Biochemist: The target is Twin-arginine translocation signal domain-containing protein, possibly just one domain of it.

Target sequence: MSNGKLTRRGFFQGLTAAGVAAAVAPSYALRASEGRPSKAETAGGRPFFISTWKHGKPANEKAAEVLAGGGSLLDAVEKGINTAELDPEVMSVGVGARPNEEGVLQLDAVIMDGPTHRAGAVAALEQIATPISVARRVMEKTYHTMLAGDGALRFALAEGFEPQQLLTPKALELWMKWKADPKRRQFRRGAPEEKPIIRPDQKQQAPGLDDDHDTITMVALDAASNLVAGGSTSGLSWKLSGRVGDVPLLGCGIYVDNTVGAAGATGDGDEMAKFCSSSAIVERMRVGADPQSACEAVLRWMLAVHPENEKIEACVYAANKRGEFGAASIRPGDFTYAVWWPGVSELRTARSVL

Starting binder: MSALEKLRERFGPDMREYFERLLKRAARNQDIVEDYKDDAKDDDDDDDDDDDDADKLRERFESIAIKSIEMILEIMKKYGLI

Here is the predicted structure of the unmutated complex.
């Protein structure tokens, strides 16, 4: 360390560099990132796609096909997620999904472009099969970030999207059976505060990979280290009309900072939104955490604030600019996710913090 | 016994509310079609193409309503109600 002439040119965290550095704190933070083993895995190539659940595998494959065919990274994420939205066997995203308490499909979606730091979202959108495509149009055609409800529908129609019936006989029959059950799960806090009904039925959201009860979110990283993320969901089955989860809320369902990395989430969106989970993960990576450690730290934070969160499905993942990635859930075995890079397309089970 | 009464006996009283919500959505969809026609009339002189677009939108909304009814009938047949 010189006597200060050259080092003080640096901006001036100079004096409290000693304070930040409390001797070793600044060099310790920098060295922590550089000097400790990463818990994260590194993707074996570019482009790299990571997405949620079993339906994430065909979504990643389509995204890779689009990019290889000359599409943009935005095109890849949009059209990749469209595969889940248009598959009626995916009962948690788009066409064929389970409806709200009124028997109506209200869909949420988001897309965020790392290079421009622009985003678009829709919430409670009805009658349009591809809500992420409408979300992209919001980003591209308006100065707004999110449109909701009938306003989002009118915007979609004005932009040339065609309305269609999203409900299937299978989903309608499930709704009719739920509605007829006098003991059905409801989402209003009851008079006895001692036992509120605020959580989805965990058996309906068990980590059964065949039960398509979960959201799709995706993070994409290209050869130039640019990031795009997106998401699409029908939300909680039988939800209150107008309930919006974490997916369309930037910083919650997904977040992208093109200088740092990106993160995505799935699971109990009402709880997870209260922690801004995806932006919290990105901020931990900004200050030196590897993606796996960042994911685990945010989930441990959720447990520390509300110990009852040991009982919920809470799933997160992240990638940084170097192609490192991680994924985690609160409960063991809860989170199946999909990864893709050249020569690899596979499902993984995330580590848990419990 | 009417179809609505058979559905209510099998699946409970909330089926009336479901049909009421279908009617509300149809009314909302009709308002959208009428707004679409009014906006098109404020454009240039080629209003004939705009009327075709509004008619296509109306046809799409009508198809949604028909499919909603067809799904109810399919379920009723499954349970031997018709």

Structural biologist: All structures and binding outcomes here are computed predictions, not measurements.

Biochemist: What does Phe61Gln do in the binder's second helix?

Structural biologist: Predicted affinity decreases sharply, so Phe61 stays. Its ring rests against target Pro163, whereas glutamine hydrogen-bonds to target Gln127 instead. Binder Arg21 also loses its salt bridge to target Glu102. The new polar bond seems a poor replacement for nonpolar contact.

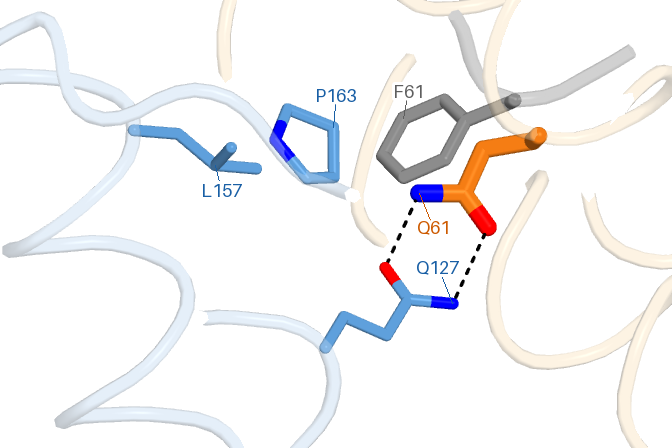
Phe61Gln near target Gln127, Leu157 and Pro163, with the old side chain gray, the new one orange and target residues blue. Only one of the repeated predictions is pictured each time, with dashes for its possible hydrogen bonds; only those that persist from model to model count as bonds in the text.

Biochemist: And Arg21Thr, in the first helix?

Structural biologist: It is predicted to bind more tightly and becomes the parent sequence. Arginine pairs with target Glu102 but sits near the like-charged target Lys179. Threonine hydrogen-bonds to the Glu102 backbone, and binder Glu17 gains a salt bridge to Lys179. Relief of repulsion may outweigh the lost ion pair.

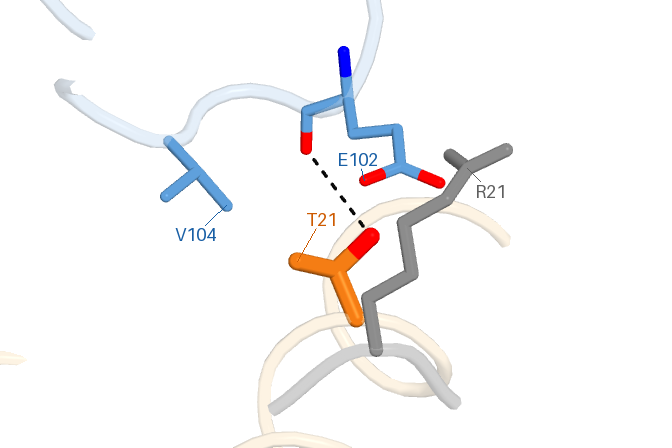
Arg21Thr beside target Glu102 and Val104.

Biochemist: How does Tyr18Phe compare with that parent?

Structural biologist: It is predicted to be tolerated, with no clear gain, so Tyr18 remains. Both rings touch target Gly103, Leu167, Leu172 and Trp175, suggesting that the hydroxyl adds little in this largely hydrophobic patch.

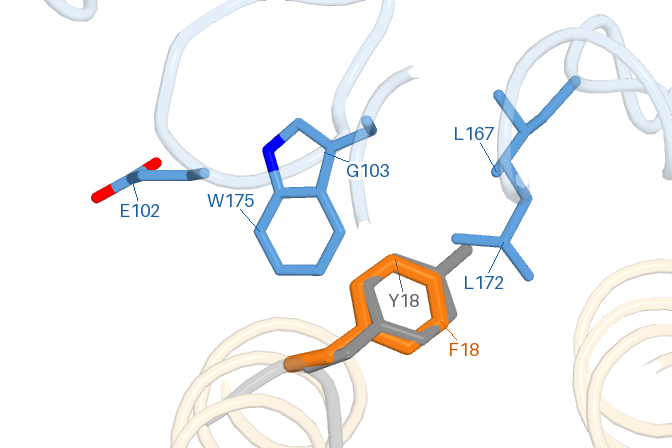
Tyr18Phe among target Gly103, Leu167, Leu172 and Trp175.

Biochemist: What about Phe61Ala/Ile72Arg/Tyr79Arg?

Structural biologist: This candidate ranks far lower and is dropped. In the parent, Phe61 meets target Pro163, Ile72 grazes target Leu172, and Tyr79 hydrogen-bonds to target Glu173. The candidate has no reliable modelled placement, so its contacts are unknown. Removing rings and adding charge near leucine could both hurt, but their effects are inseparable.

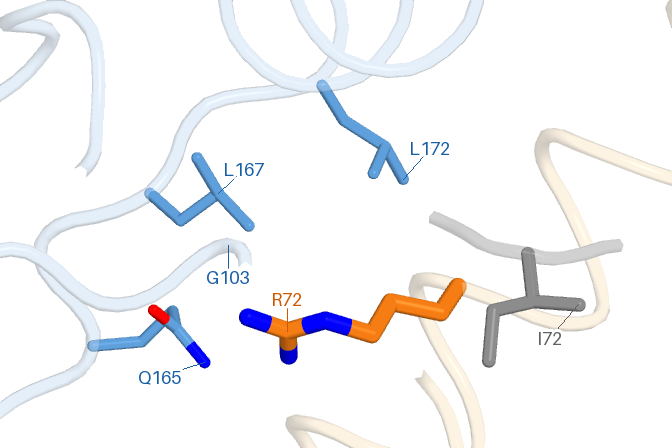
Ile72Arg with target Gln165, Leu167 and Leu172.

Biochemist: How does Asp14Gly/Arg25Asn/Asn29Leu fare?

Structural biologist: It is predicted to bind more weakly, and the parent stands. Binder position 14 makes only glancing contact either way. Asn25 gives up arginine's salt bridges to target Glu102 and Glu126, and Leu29 cannot keep the hydrogen bond to target Gln127. Those losses are plausible causes, though glycine may also loosen the helix.

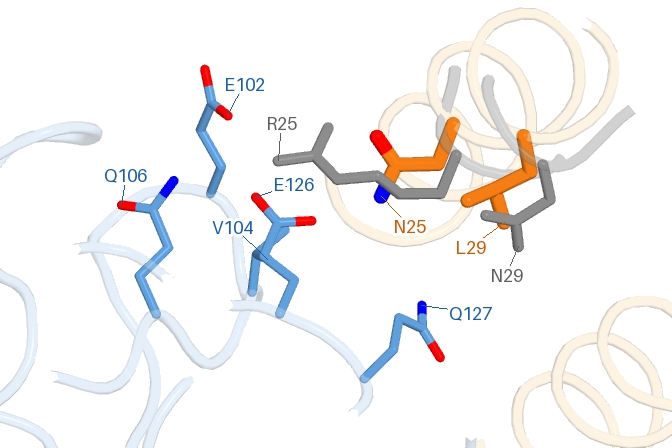
Arg25Asn and Asn29Leu near target Glu102, Val104, Glu126 and Gln127.

Biochemist: Does Glu17Asp change anything?

Structural biologist: Predicted affinity is about the same, and Glu17 is retained. The shorter acid still forms the salt bridge to target Lys179, so either length appears to serve.

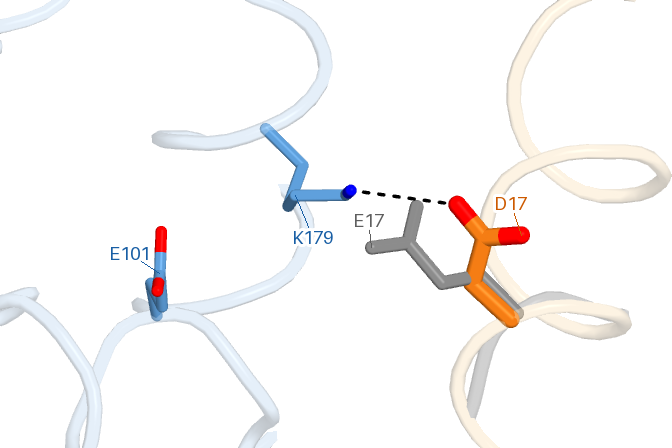
Glu17Asp with target Glu101 and Lys179.

Biochemist: And Phe11Leu, early in the first helix?

Structural biologist: It ranks about level and is not adopted. Phenylalanine leans on target Met176, while leucine makes no lasting contact. That contact looks dispensable, perhaps because binder Met15 and Ile75 also cover Met176.

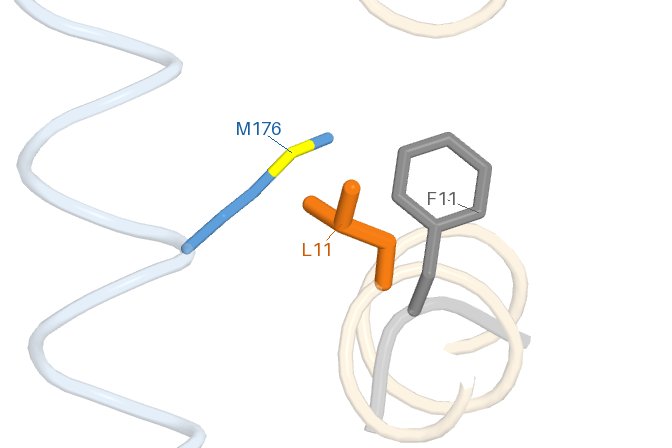
Phe11Leu beside target Met176.

Biochemist: What happens with Arg25Lys/Arg60His/Lys78Val?

Structural biologist: Predicted affinity decreases, so the parent is kept. Lys25 still pairs with target Glu126 but loses Glu102. His60 touches target Glu162 and Pro163 without arginine's salt bridge, and Val78 abandons lysine's pairing with target Glu173. Poorer charge matching may explain it, though no substitution can be singled out.

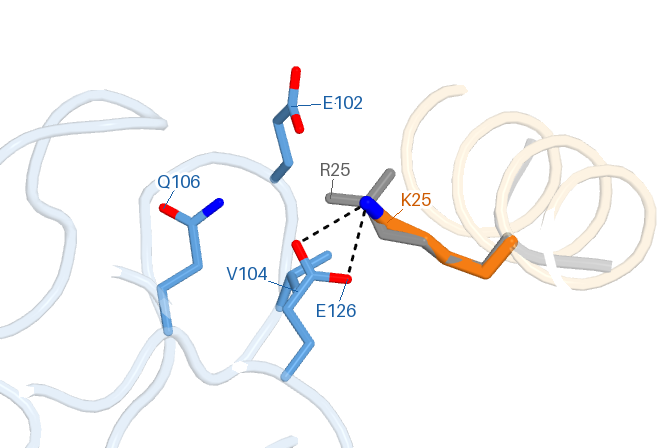
Arg25Lys near target Glu102, Val104 and Glu126.

Biochemist: What does Leu57Tyr do in the second helix?

Structural biologist: It is predicted to be damaging, and Leu57 stays. Tyrosine keeps leucine's contacts with target Leu157 and Pro163 and adds a hydrogen bond to the Leu157 backbone. The contacts do not explain the decline.

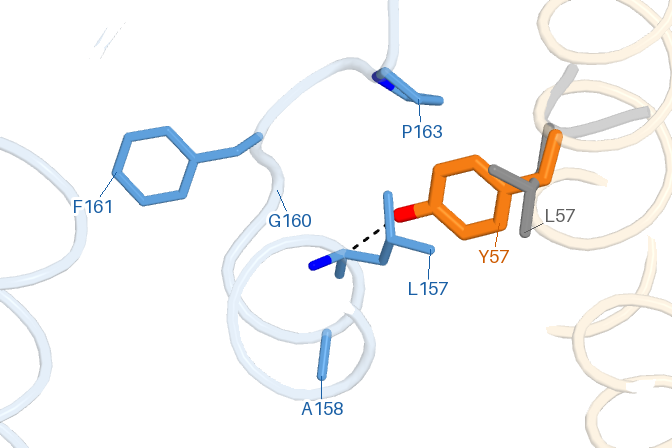
Leu57Tyr beside target Leu157, Ala158 and Pro163.

Biochemist: And Asn29Gln/Arg60Asn/Ile64Tyr?

Structural biologist: It ranks much lower and is set aside. The parent's Asn29 bonds to target Gln127, Arg60 pairs with target Glu162, and Ile64 lies along the target loop from Pro163 to Gln165. Tyrosine might crowd that loop, but the modelled complex is too uncertain to show new contacts or assign a cause.

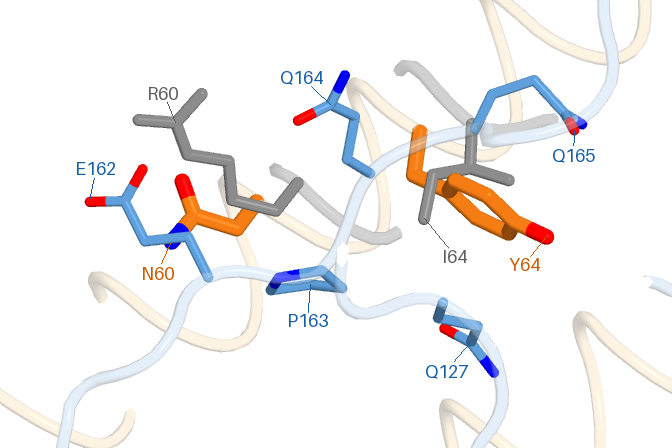
Ile64Tyr and Arg60Asn with target Gln127, Glu162, Pro163 and Gln165.

Biochemist: How does Met71Gln turn out?

Structural biologist: It is predicted to be tolerated without improving on Met71, which remains. Methionine spans target Gln165, Leu167, Thr168, Pro169 and Leu172. Glutamine keeps Pro169 and hydrogen-bonds to Gln165 and the Leu167 backbone, apparently an even trade on this partly polar loop.

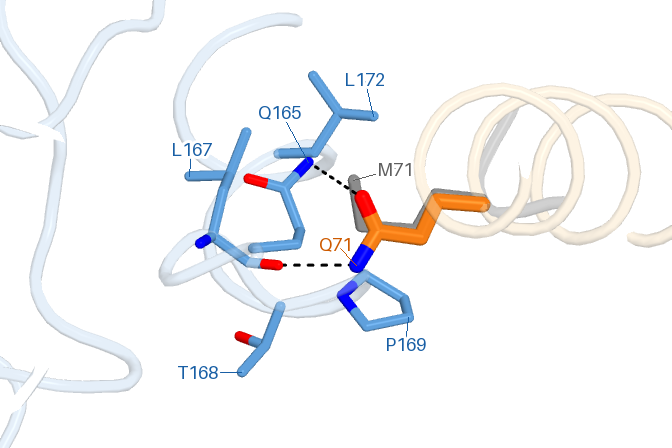
Met71Gln along target Gln165, Leu167, Pro169 and Leu172.

Biochemist: What about Leu57Asn?

Structural biologist: This candidate is predicted to bind more weakly and is not kept. Asparagine touches target Pro163 but loses target Leu157, and binder Thr21 loses its hydrogen bond. Since tyrosine also ranks lower, the site may prefer leucine's particular shape and nonpolar character.

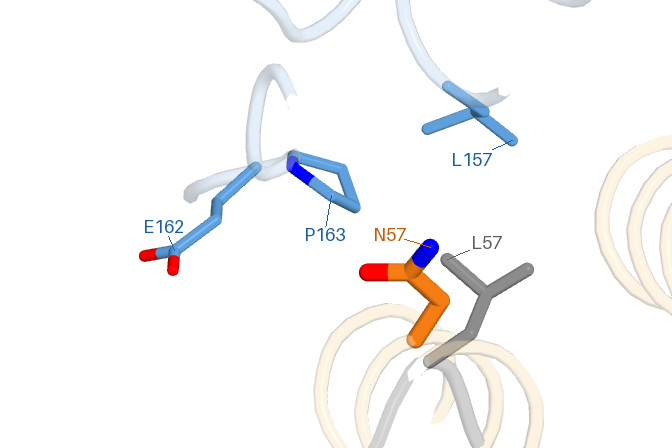
Leu57Asn near target Leu157, Glu162 and Pro163.

Biochemist: What comes of Asp14Ile/Asp31Arg/Arg60Asn?

Structural biologist: Predicted affinity increases, making this the parent sequence. Where aspartate only brushes target Trp175, Met176, Lys179 and Ala180, Ile14 nestles against them, and binder Arg10 gains a hydrogen bond to the Ala180 backbone. Position 31 still only skims target Arg154, while Asn60 keeps target Pro163 but loses the Glu162 salt bridge. Added hydrophobic contact is a plausible reason, though no candidate isolates Ile14.

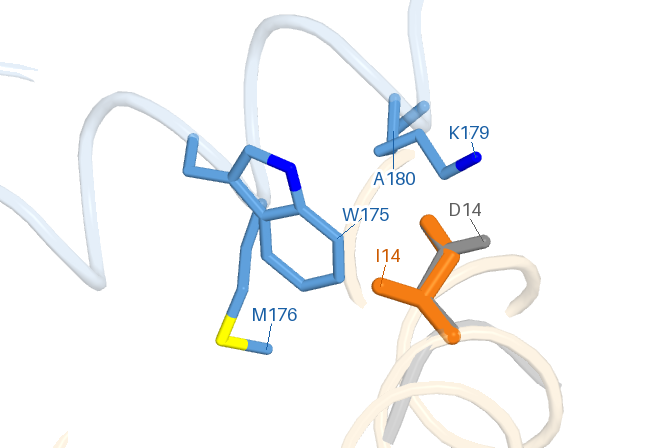
Asp14Ile against target Trp175, Met176, Lys179 and Ala180.

Biochemist: How does Asp53His compare with that parent?

Structural biologist: It ranks about the same, so Asp53 stays. Aspartate has no persistent partner on the target, whereas histidine hydrogen-bonds to the target's Leu157 backbone. Binder Tyr36 also bonds to the target's Ala158 backbone. These peripheral bonds may merely replace bonds to water.

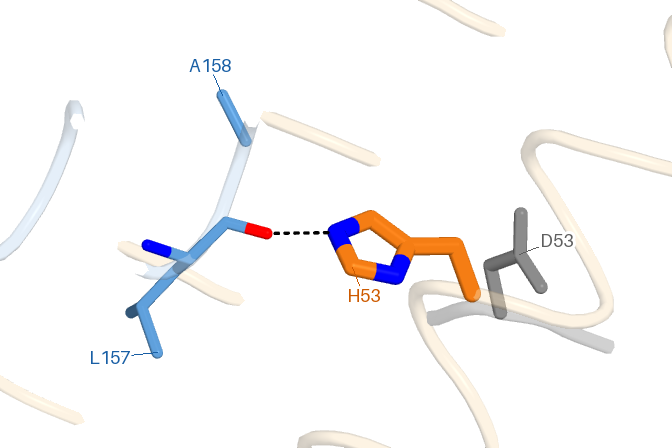
Asp53His near target Leu157 and Ala158.

Biochemist: And Asn29Gln/Phe61Asn/Ile75Phe?

Structural biologist: The combination is predicted to be damaging and is dropped. Gln29 keeps target Gln127 and adds Glu126 and Leu153. Asn61 swaps target Pro163 for a hydrogen bond to Gln127, echoing Phe61Gln. Phe75 retains target Glu173 and Met176 but loses Leu172, as does binder Tyr18. Lost nonpolar contact may outweigh the polar gains, although the individual effects are unresolved.

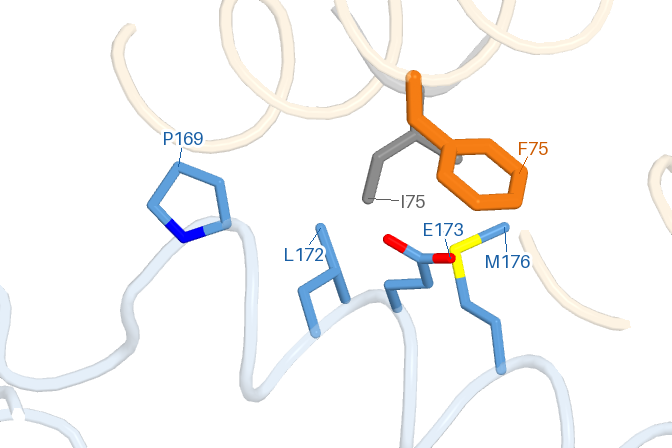
Ile75Phe among target Pro169, Leu172, Glu173 and Met176.

Biochemist: What does Glu17Lys/Leu57Pro/Tyr79Lys do?

Structural biologist: It is predicted to bind far more weakly, leaving the parent unchanged. Lys17 forfeits the salt bridge to target Lys179, Pro57 loses target Leu157 and Pro163, and Lys79 only grazes target Glu173, which tyrosine hydrogen-bonds to. Charge reversal and a helix-disrupting proline could each contribute.

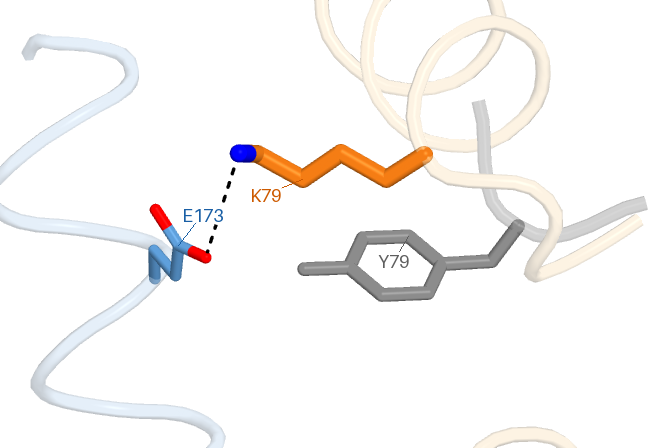
Tyr79Lys near target Glu173, with the parent binder overlaid on the new pose.

Biochemist: Which design ranks highest overall?

Structural biologist: The one carrying Asp14Ile/Arg21Thr/Asp31Arg/Arg60Asn. It is predicted to bind much more tightly than the starting binder, with a confidently modelled interface.

Final sequence: MSALEKLRERFGPIMREYFETLLKRAARNQRIVEDYKDDAKDDDDDDDDDDDDADKLRENFESIAIKSIEMILEIMKKYGLI

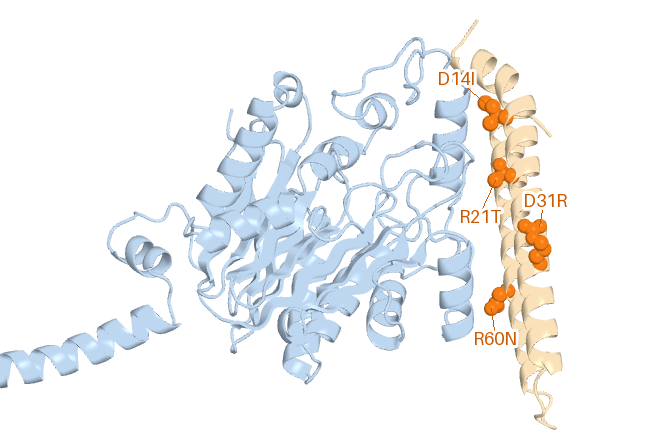
The final complex, with the target pale blue, the binder pale orange and side chains that differ from the start as orange spheres.

Biochemist: So what does this target want from a binder?

Structural biologist: The predictions favor nonpolar side chains over two patches. Binder Ile14, Met15, Tyr18 and Ile75 cover the target helix bearing Leu172, Trp175 and Met176, with either tyrosine or phenylalanine serving at 18. Binder Ile32, Leu57, Phe61 and Ile64 cover the region of target Leu153, Leu157 and Pro163. Between them, position 71 accepts methionine or glutamine.

Around these patches, the preferred design matches charges. Binder Arg25 and Arg28 face the target's acidic Glu102, Glu126 and Asp150, binder Lys78 meets target Glu173, and binder Asp35 meets target Arg154. Near target Lys179, an acid suits binder position 17, and small, neutral threonine outranks arginine at 21. Binder Asn29, Ser68 and Tyr79 hydrogen-bond to target Gln127, Gln165 and Glu173, respectively. Several of these positions are never varied alone, so their support comes mainly from the modelled structure.

The predictions disfavor polar replacements at 57 and 61, tyrosine at 57 and, probably, positive charge beside target Lys179. An extra hydrogen bond is not enough by itself to raise predicted affinity, especially when it displaces nonpolar contact.